The target was a single-stranded DNA-binding protein from Acidocella sp., or possibly one domain of it.

Target sequence: MGSVNKVIIVGCLGKDPEIRITQRSGVKVVTLNVATRESWQDQKSGDWREHTEWHRVVIMNEALGAVAAKNLRKGAKIYIEGKLLTRKWTDPSGVARFTAEINVGRHHGTLTLLEPDQGSEGEEKESASFCEQKEAKKLF

Starting nanobody (VHH) sequence: QVQLVESGGGLVQVGGSLRLSCVVSGSNFDFAVVGWYRQAPGKRREMVADIFDDGDAKYAGSVKGRFTISRDNAKKTSYLQMNNVKPEDTGVYYCRLLLLNTYWGQGTQVTVSS

The predicted pose of the binder on its target:
Amino acid sequence: MGSVNKVIIVGCLGKDPEIRITQRSGVKVVTLNVATRESWQDQKSGDWREHTEWHRVVIMNEALGAVAAKNLRKGAKIYIEGKLLTRKWTDPSGVARFTAEINVGRHHGTLTLLEPDQGSEGEEKESASFCEQKEAKKLF
Amino acid sequence: QVQLVESGGGLVQVGGSLRLSCVVSGSNFDFAVVGWYRQAPGKRREMVADIFDDGDAKYAGSVKGRFTISRDNAKKTSYLQMNNVKPEDTGVYYCRLLLLNTYWGQGTQVTVSS
Repeated sequence: MGSVNKVIIVGCLGKDPEIRITQRSGVKVVTLNVATRESWQDQKSGDWREHTEWHRVVIMNEALGAVAAKNLRKGAKIYIEGKLLTRKWTDPSGVARFTAEINVGRHHGTLTLLEPDQGSEGEEKESASFCEQKEAKKLF
Repeated sequence: QVQLVESGGGLVQVGGSLRLSCVVSGSNFDFAVVGWYRQAPGKRREMVADIFDDGDAKYAGSVKGRFTISRDNAKKTSYLQMNNVKPEDTGVYYCRLLLLNTYWGQGTQVTVSS
């Protein structure tokens, strides 16, 4: 038994799935931007704090990517299992950059669309607001 | 709930033909990827063919040129036409529906005899 590399998140999409085409093979790859949120009470101040973490999910499974692109939209709540991979790339300035991605491949990983909570409309509204991806600089 | 009902399995002679059918209910068939997978005794379940919602099809190398997958969205049915069958095609054939979640049929036995 070798190593374990598994990432499990439950979060929501900050935008509709993106389709991109790899230059090497022309294969369509579907990408998701998924938010997870934690909140806690600061013990010193008593204030509630929160942090939203954005995860880049790359679906390499061609069939799963196709159905994700058709069936997922901004705000969808999903369960994801994948592998954590770090992609190295060089920006236009020649600087090396590293991007962590959750990879859902042909032989591993899971995507499951989750239903929103029916009895927690206030909670649902709050969840949807943190799932909206801000317009930010592209750091590709 | 989602149900997948396979039919059309049975005995077939080497070089012969067989057509499998999978009728799907309780799902949004039109947006799903439908596939056929098979499992021989002592082996892992392997992909045979997938057909995408737009009709594009992908095949395992071992069946390319011999098998054809198709779909009829009006009937919510997928077909696997198996031609020029070989002994290594023997196994249980499962219909698979991928609509984020994965759904499997019960399987239908295909046995290729000389």

The site comprised helical target residues between Glu62 and Asn71, the loop residue Leu72, and a strand segment from Leu111 to Leu113. Residues are numbered sequentially along each chain, not by an antibody scheme. All structures and effects on binding were computed from predictions of the interface, not measured. Each candidate carried one change to the template, the best design at that point, and was compared with it.

The first candidate changed Leu100 to Ala in the binder's CDR3, where the leucine lay against target Val67, Ala68 and Leu72. It was predicted to bind more weakly and was set aside. No reliable pose emerged, but a methyl group was probably too small to cover this hydrophobic patch.

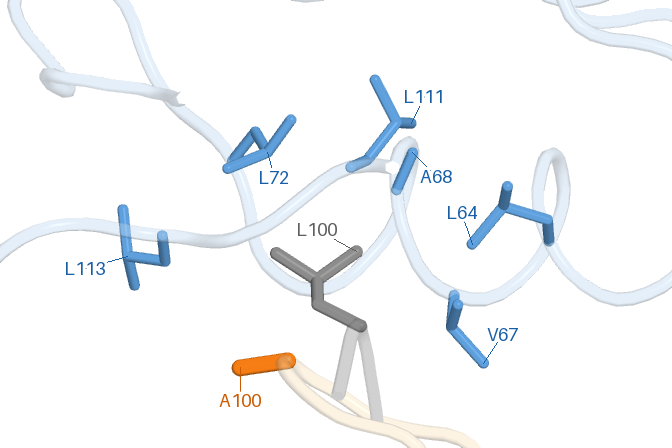
Leu100 to Ala, overlaid on the template's pose near target Val67, Ala68 and Leu72, with the old side chain gray, the new one orange and target residues blue. These views use one predicted model apiece and draw its polar contacts as dashes; the text counts only contacts that most of the models share.

Binder Leu98, also in CDR3, rested on target Ala63, Leu64 and Val67. Changing Leu98 to Pro gave a poorer predicted binder that could not be placed with confidence. Proline lacks leucine's reach and constrains the backbone, and either could have been responsible.

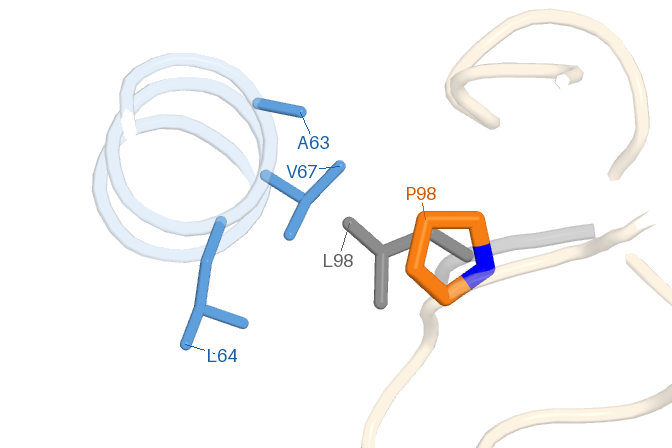
Leu98 to Pro, overlaid on the template's pose beside target Ala63, Leu64 and Val67.

In CDR2, binder Asp53 was changed to Tyr. The aspartate had lain against target Lys70 and formed a salt bridge with it. This candidate was predicted to bind more tightly and became the template. The tyrosine packed against Ala66 and Lys70 and hydrogen-bonded to the Ala66 backbone, while binder Phe31 gained a backbone hydrogen bond to target Asn71. These additions apparently outweighed the salt bridge, which is often worth little when exposed to water.

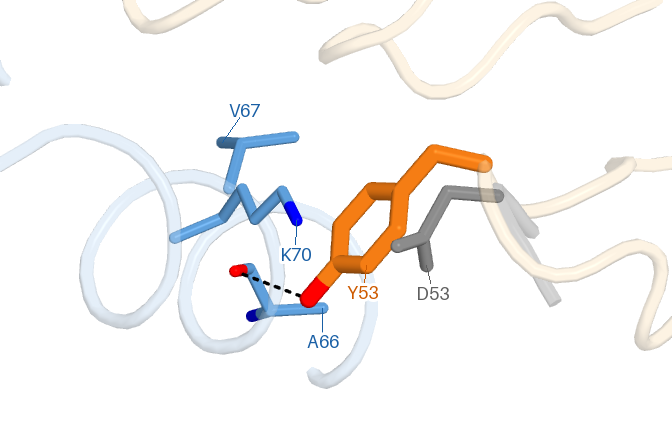
Asp53 to Tyr, with target Ala66, Val67 and Lys70.

Binder Asn101, in CDR3, only grazed the target strand at Leu111, Thr112 and Leu113. With Asn101 changed to Gln, predicted binding was weaker, and the template was kept. The glutamine lay against Thr112 alone, suggesting that the extra methylene left the amide less well placed along the strand.

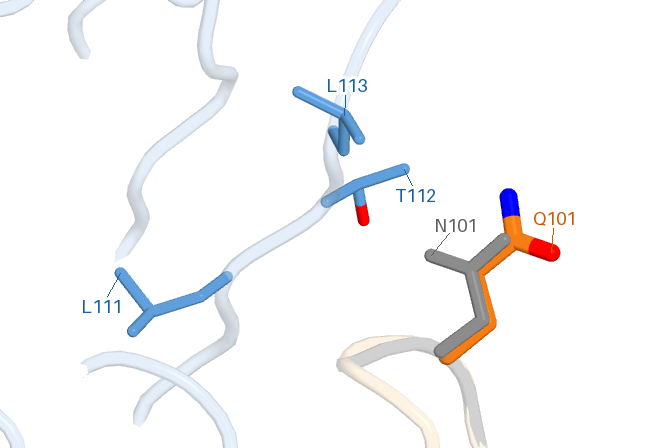
Asn101 to Gln, with target Leu111, Thr112 and Leu113.

Another candidate changed Lys58 to Tyr in CDR2, where the binder's lysine formed a salt bridge with target Glu62. It was a much poorer predicted binder, with no dependable pose. A neutral ring could not supply the charge pairing, which was the likely cost.

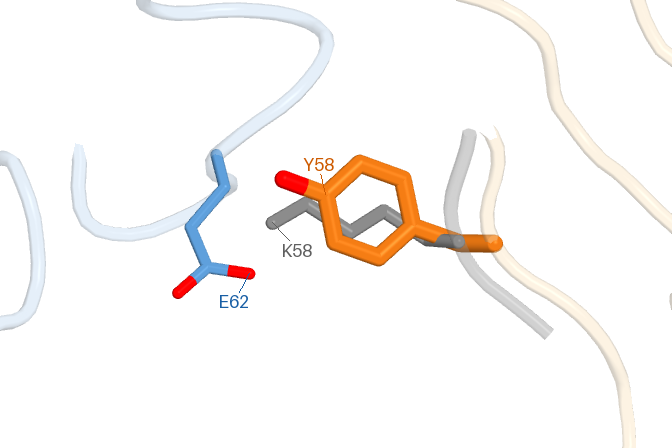
Lys58 to Tyr, with target Glu62.

The ring of binder Phe52, in CDR2, covered target Glu62, Ala63 and Ala66. When Phe52 was changed to Val, the design was predicted to bind far more weakly. Its placement was uncertain, but valine was presumably too short to span the shallow surface that the alanines left open.

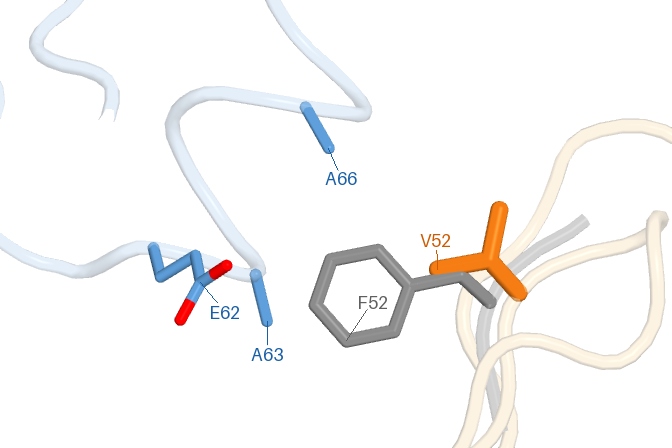
Phe52 to Val, overlaid on the template's pose beside target Glu62, Ala63 and Ala66.

In CDR1, binder Ala32 made only glancing contact with target Val67. The change of Ala32 to Met produced a much poorer predicted binder and no trustworthy pose. There may have been no room for a long side chain, either against the helix or within the binder's own loop.

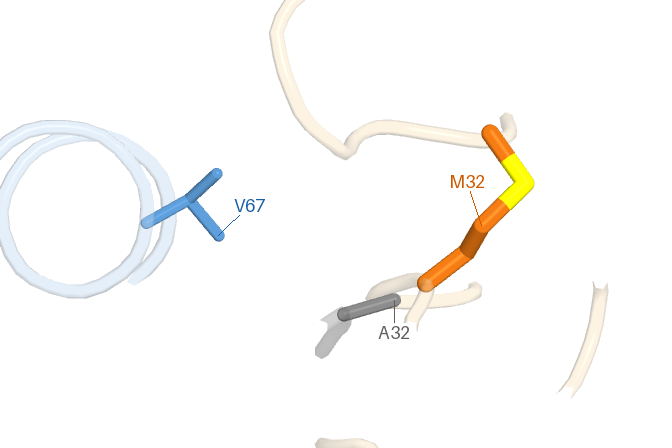
Ala32 to Met, with target Val67.

Its CDR1 neighbor Phe31 lay against target Lys70 and Asn71 and hydrogen-bonded to Asn71 through the backbone. Changing Phe31 to Asn gave a better predicted binder, which replaced the template and retained Tyr53. The asparagine kept the Lys70 contact and the backbone bond, and added a side-chain hydrogen bond to Asn71. An amide seemed to suit this polar end of the helix better than a phenyl ring.

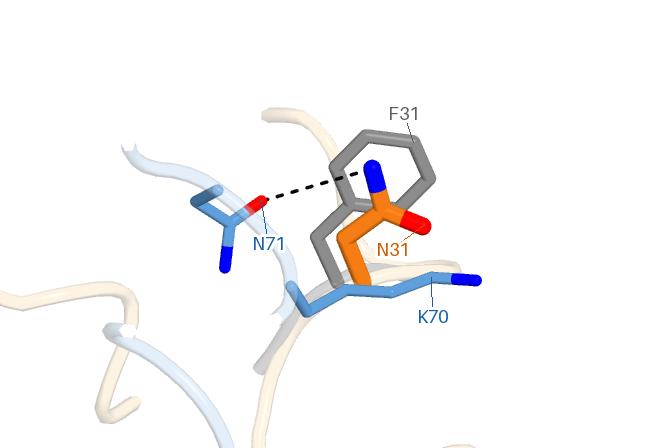
Phe31 to Asn, with target Lys70 and Asn71.

Binder Val33, in CDR1, sat against target Ala63 and Val67 and was changed to Tyr. Predicted binding was far weaker, and the complex could not be modelled with confidence. The valine probably filled a confined space where a large ring would hold the binder off the helix.

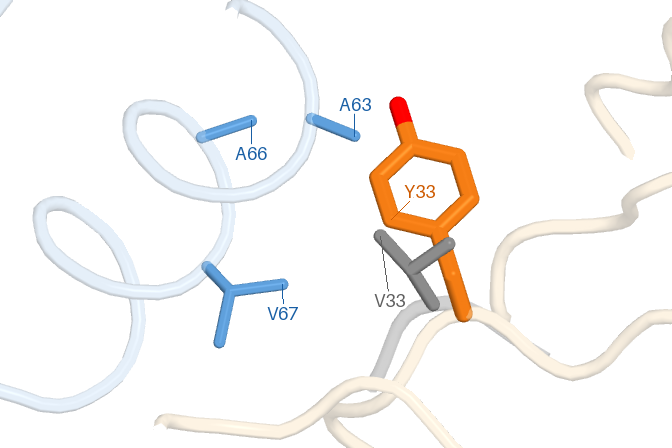
Val33 to Tyr, with target Ala63, Ala66 and Val67.

Binder Leu100, which in the current template touched target Val67, Ala68, Leu72, Leu111 and Leu113, was changed to Val. The candidate was predicted to bind more tightly and was adopted, carrying Asn31 and Tyr53 forward. Valine gave up Val67 and Ala68 but stayed against the target's leucines, and binder Leu99 gained a backbone hydrogen bond to target Asn71. Taken with the alanine result, this suggested that the position needed some hydrophobic bulk, but that a more compact side chain let CDR3 settle better.

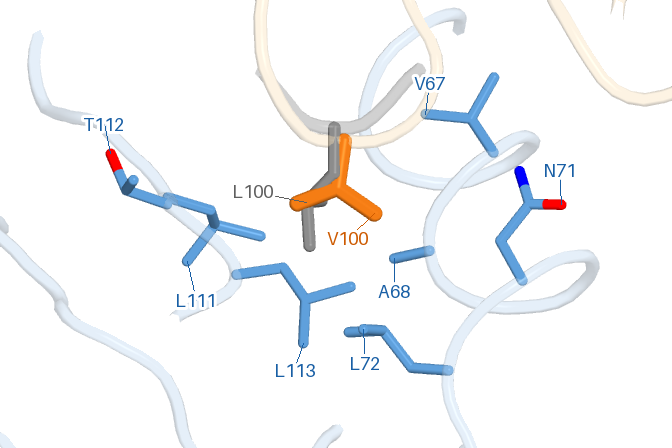
Leu100 to Val, with target Val67, Ala68, Asn71, Leu72 and Leu111 to Leu113.

The same substitution was made at binder Leu98, which still rested on target Ala63, Leu64 and Val67. Leu98 to Val yielded a poorer predicted binder and was not kept. The valine merely brushed Leu64 and Val67 and no longer met Ala63, so it was probably too short for this part of the helix.

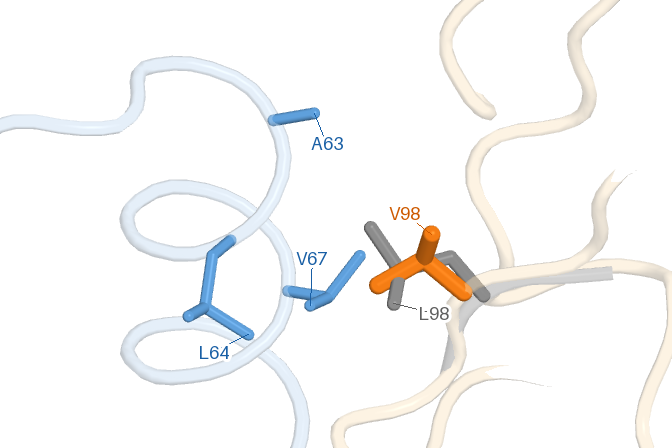
Leu98 to Val, with target Ala63, Leu64 and Val67.

Binder Tyr53, which lay against target Ala66 and Lys70 and hydrogen-bonded to the Ala66 backbone, was changed to Lys. The resulting design was predicted to bind much more weakly. The tyrosine's contacts were gone, the new positive charge sat close to Lys70, and binder Asn31 lost its side-chain hydrogen bond to target Asn71. Repulsion probably compounded the loss of the ring.

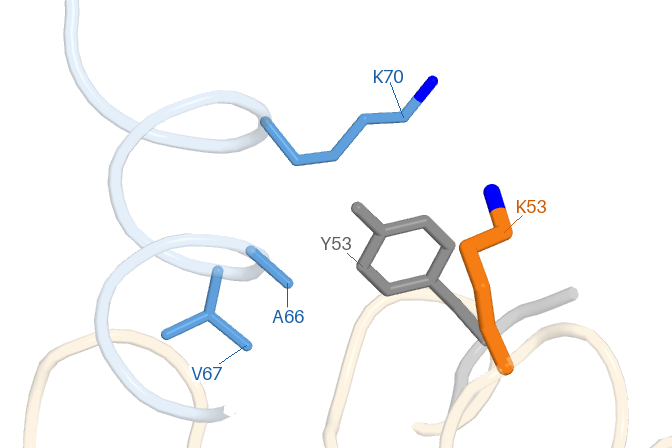
Tyr53 to Lys, with target Ala66, Val67 and Lys70.

Binder Lys58, the salt-bridge partner of target Glu62, was changed to Arg. The candidate was predicted to bind about as tightly as the template, which stayed in place. Arginine preserved the salt bridge. Together with the tyrosine result, this implied that positive charge mattered more here than the group carrying it.

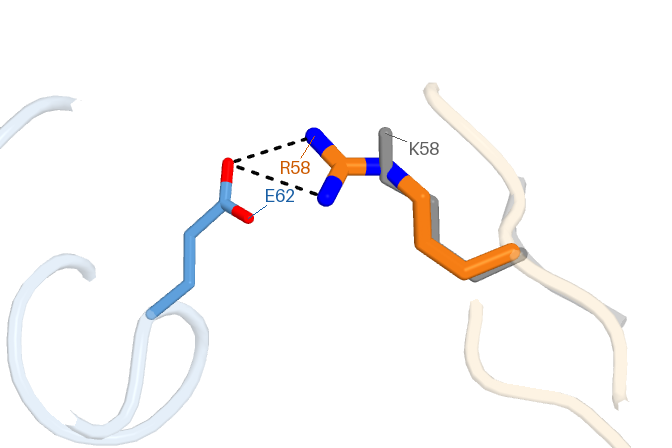
Lys58 to Arg, with target Glu62.

Binder Phe52, lying across target Glu62, Ala63 and Ala66, was changed to Trp. Predicted binding was essentially unchanged, and phenylalanine was retained. Tryptophan covered the same residues, but binder Tyr53 lost its hydrogen bond to the Ala66 backbone and binder Lys58 lost its salt bridge to Glu62. The larger ring may have made up in packing what it cost its neighbors, although the contacts did not establish this.

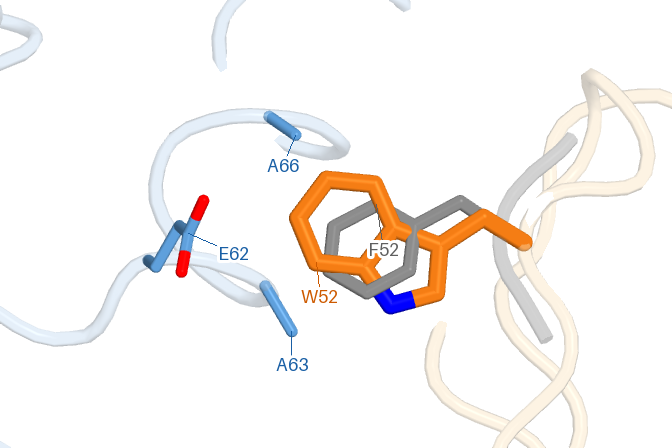
Phe52 to Trp, with target Glu62, Ala63 and Ala66.

Changing binder Leu98 to Ile altered the shape, but not the size, of the side chain facing target Ala63, Leu64 and Val67. This candidate was predicted to bind more weakly. Isoleucine reached only Val67, which suggested that branching next to the backbone, as in valine, put the bulk in a less useful place.

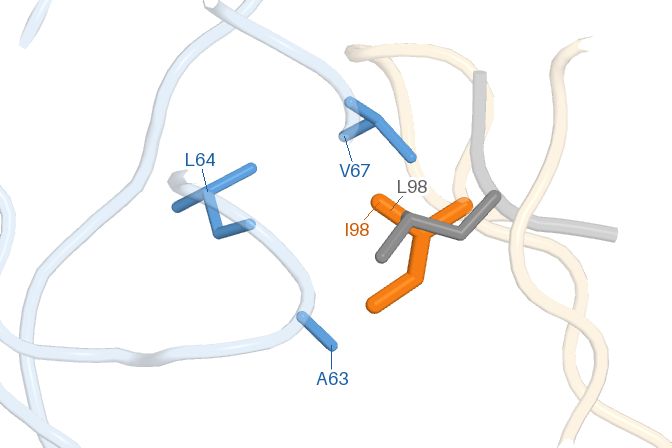
Leu98 to Ile, with target Ala63, Leu64 and Val67.

Binder Leu98, with the same contacts to target Ala63, Leu64 and Val67, was also changed to Thr. The outcome was a far poorer predicted binder, in which threonine lay against Leu64 alone. It shared valine's short, branched shape and also brought a hydroxyl to a nonpolar surface, which may explain the larger penalty.

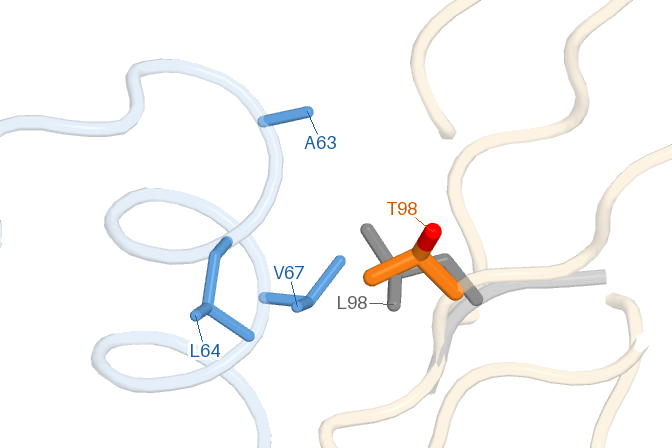
Leu98 to Thr, with target Ala63, Leu64 and Val67.

Binder Leu99, in CDR3, met the target through a backbone hydrogen bond to Asn71. With Leu99 changed to Met, the design was an equally good predicted binder, more or less, and the template stood. The bond persisted, and binder Val100 gained contact with target Val67. A contact made by the main chain would be expected to tolerate such an exchange.

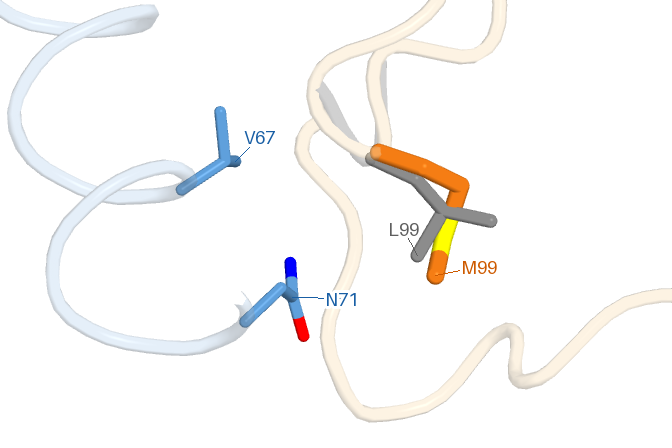
Leu99 to Met, with target Val67 and Asn71.

Binder Asn101, which by now lay against target Thr112 and Leu113 and hydrogen-bonded to the Leu113 backbone, was changed to Met. The candidate was predicted to bind far more weakly and had no reliable pose. Methionine could not replace the amide's hydrogen bond and, like glutamine, may have been too long to fit beside the strand.

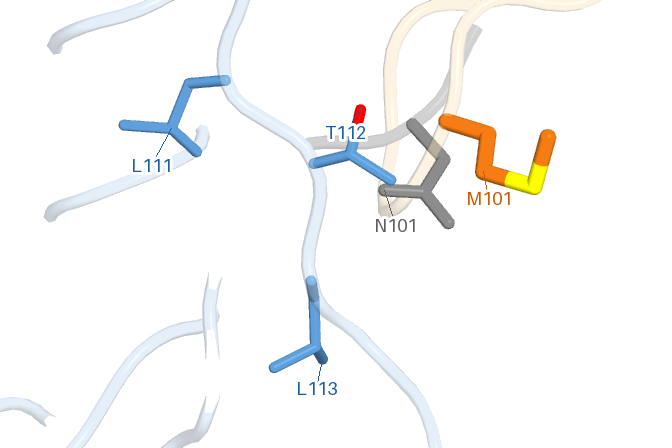
Asn101 to Met, with target Leu111, Thr112 and Leu113.

The best design overall combined Phe31 to Asn, Asp53 to Tyr and Leu100 to Val. It was predicted to bind much more tightly than the starting nanobody, although confidence in its modelled interface was only moderate.

Best design sequence: QVQLVESGGGLVQVGGSLRLSCVVSGSNFDNAVVGWYRQAPGKRREMVADIFYDGDAKYAGSVKGRFTISRDNAKKTSYLQMNNVKPEDTGVYYCRLLLVNTYWGQGTQVTVSS

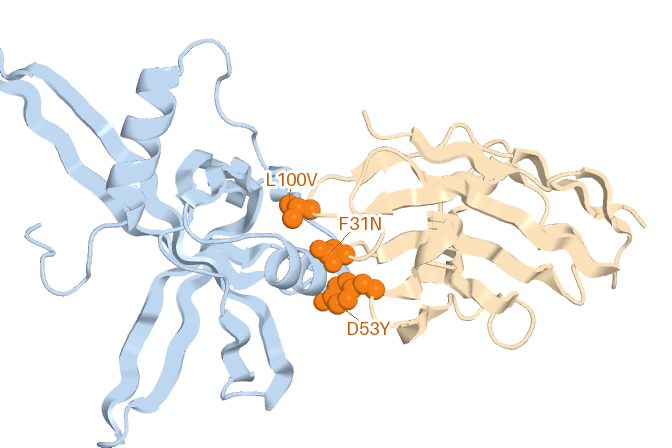
The whole final complex, with the target pale blue, the binder pale orange and side chains that differ from the start as orange spheres.

The predictions favored close nonpolar packing on the target helix, bordered by specific polar contacts. Binder position 98 needed leucine's reach over target Ala63, Leu64 and Val67, position 33 a compact valine against Ala63 and Val67, and position 52 an aromatic ring over Glu62, Ala63 and Ala66. Valine at binder position 100 best suited target Leu72, Leu111 and Leu113. Around this core, the predictions favored a positive charge at 58 for target Glu62, tyrosine at 53 for Ala66 and Lys70, and asparagine at 31 and 101 for Asn71 and the Leu113 backbone, respectively. Position 99 contributed through its backbone and accepted leucine or methionine. The changes to avoid, on these predictions, were added bulk at 32 or 33, smaller or beta-branched residues at 98, a small residue at 52, alanine at 100, longer side chains at 101, loss of the charge at 58, and a positive charge at 53 facing target Lys70.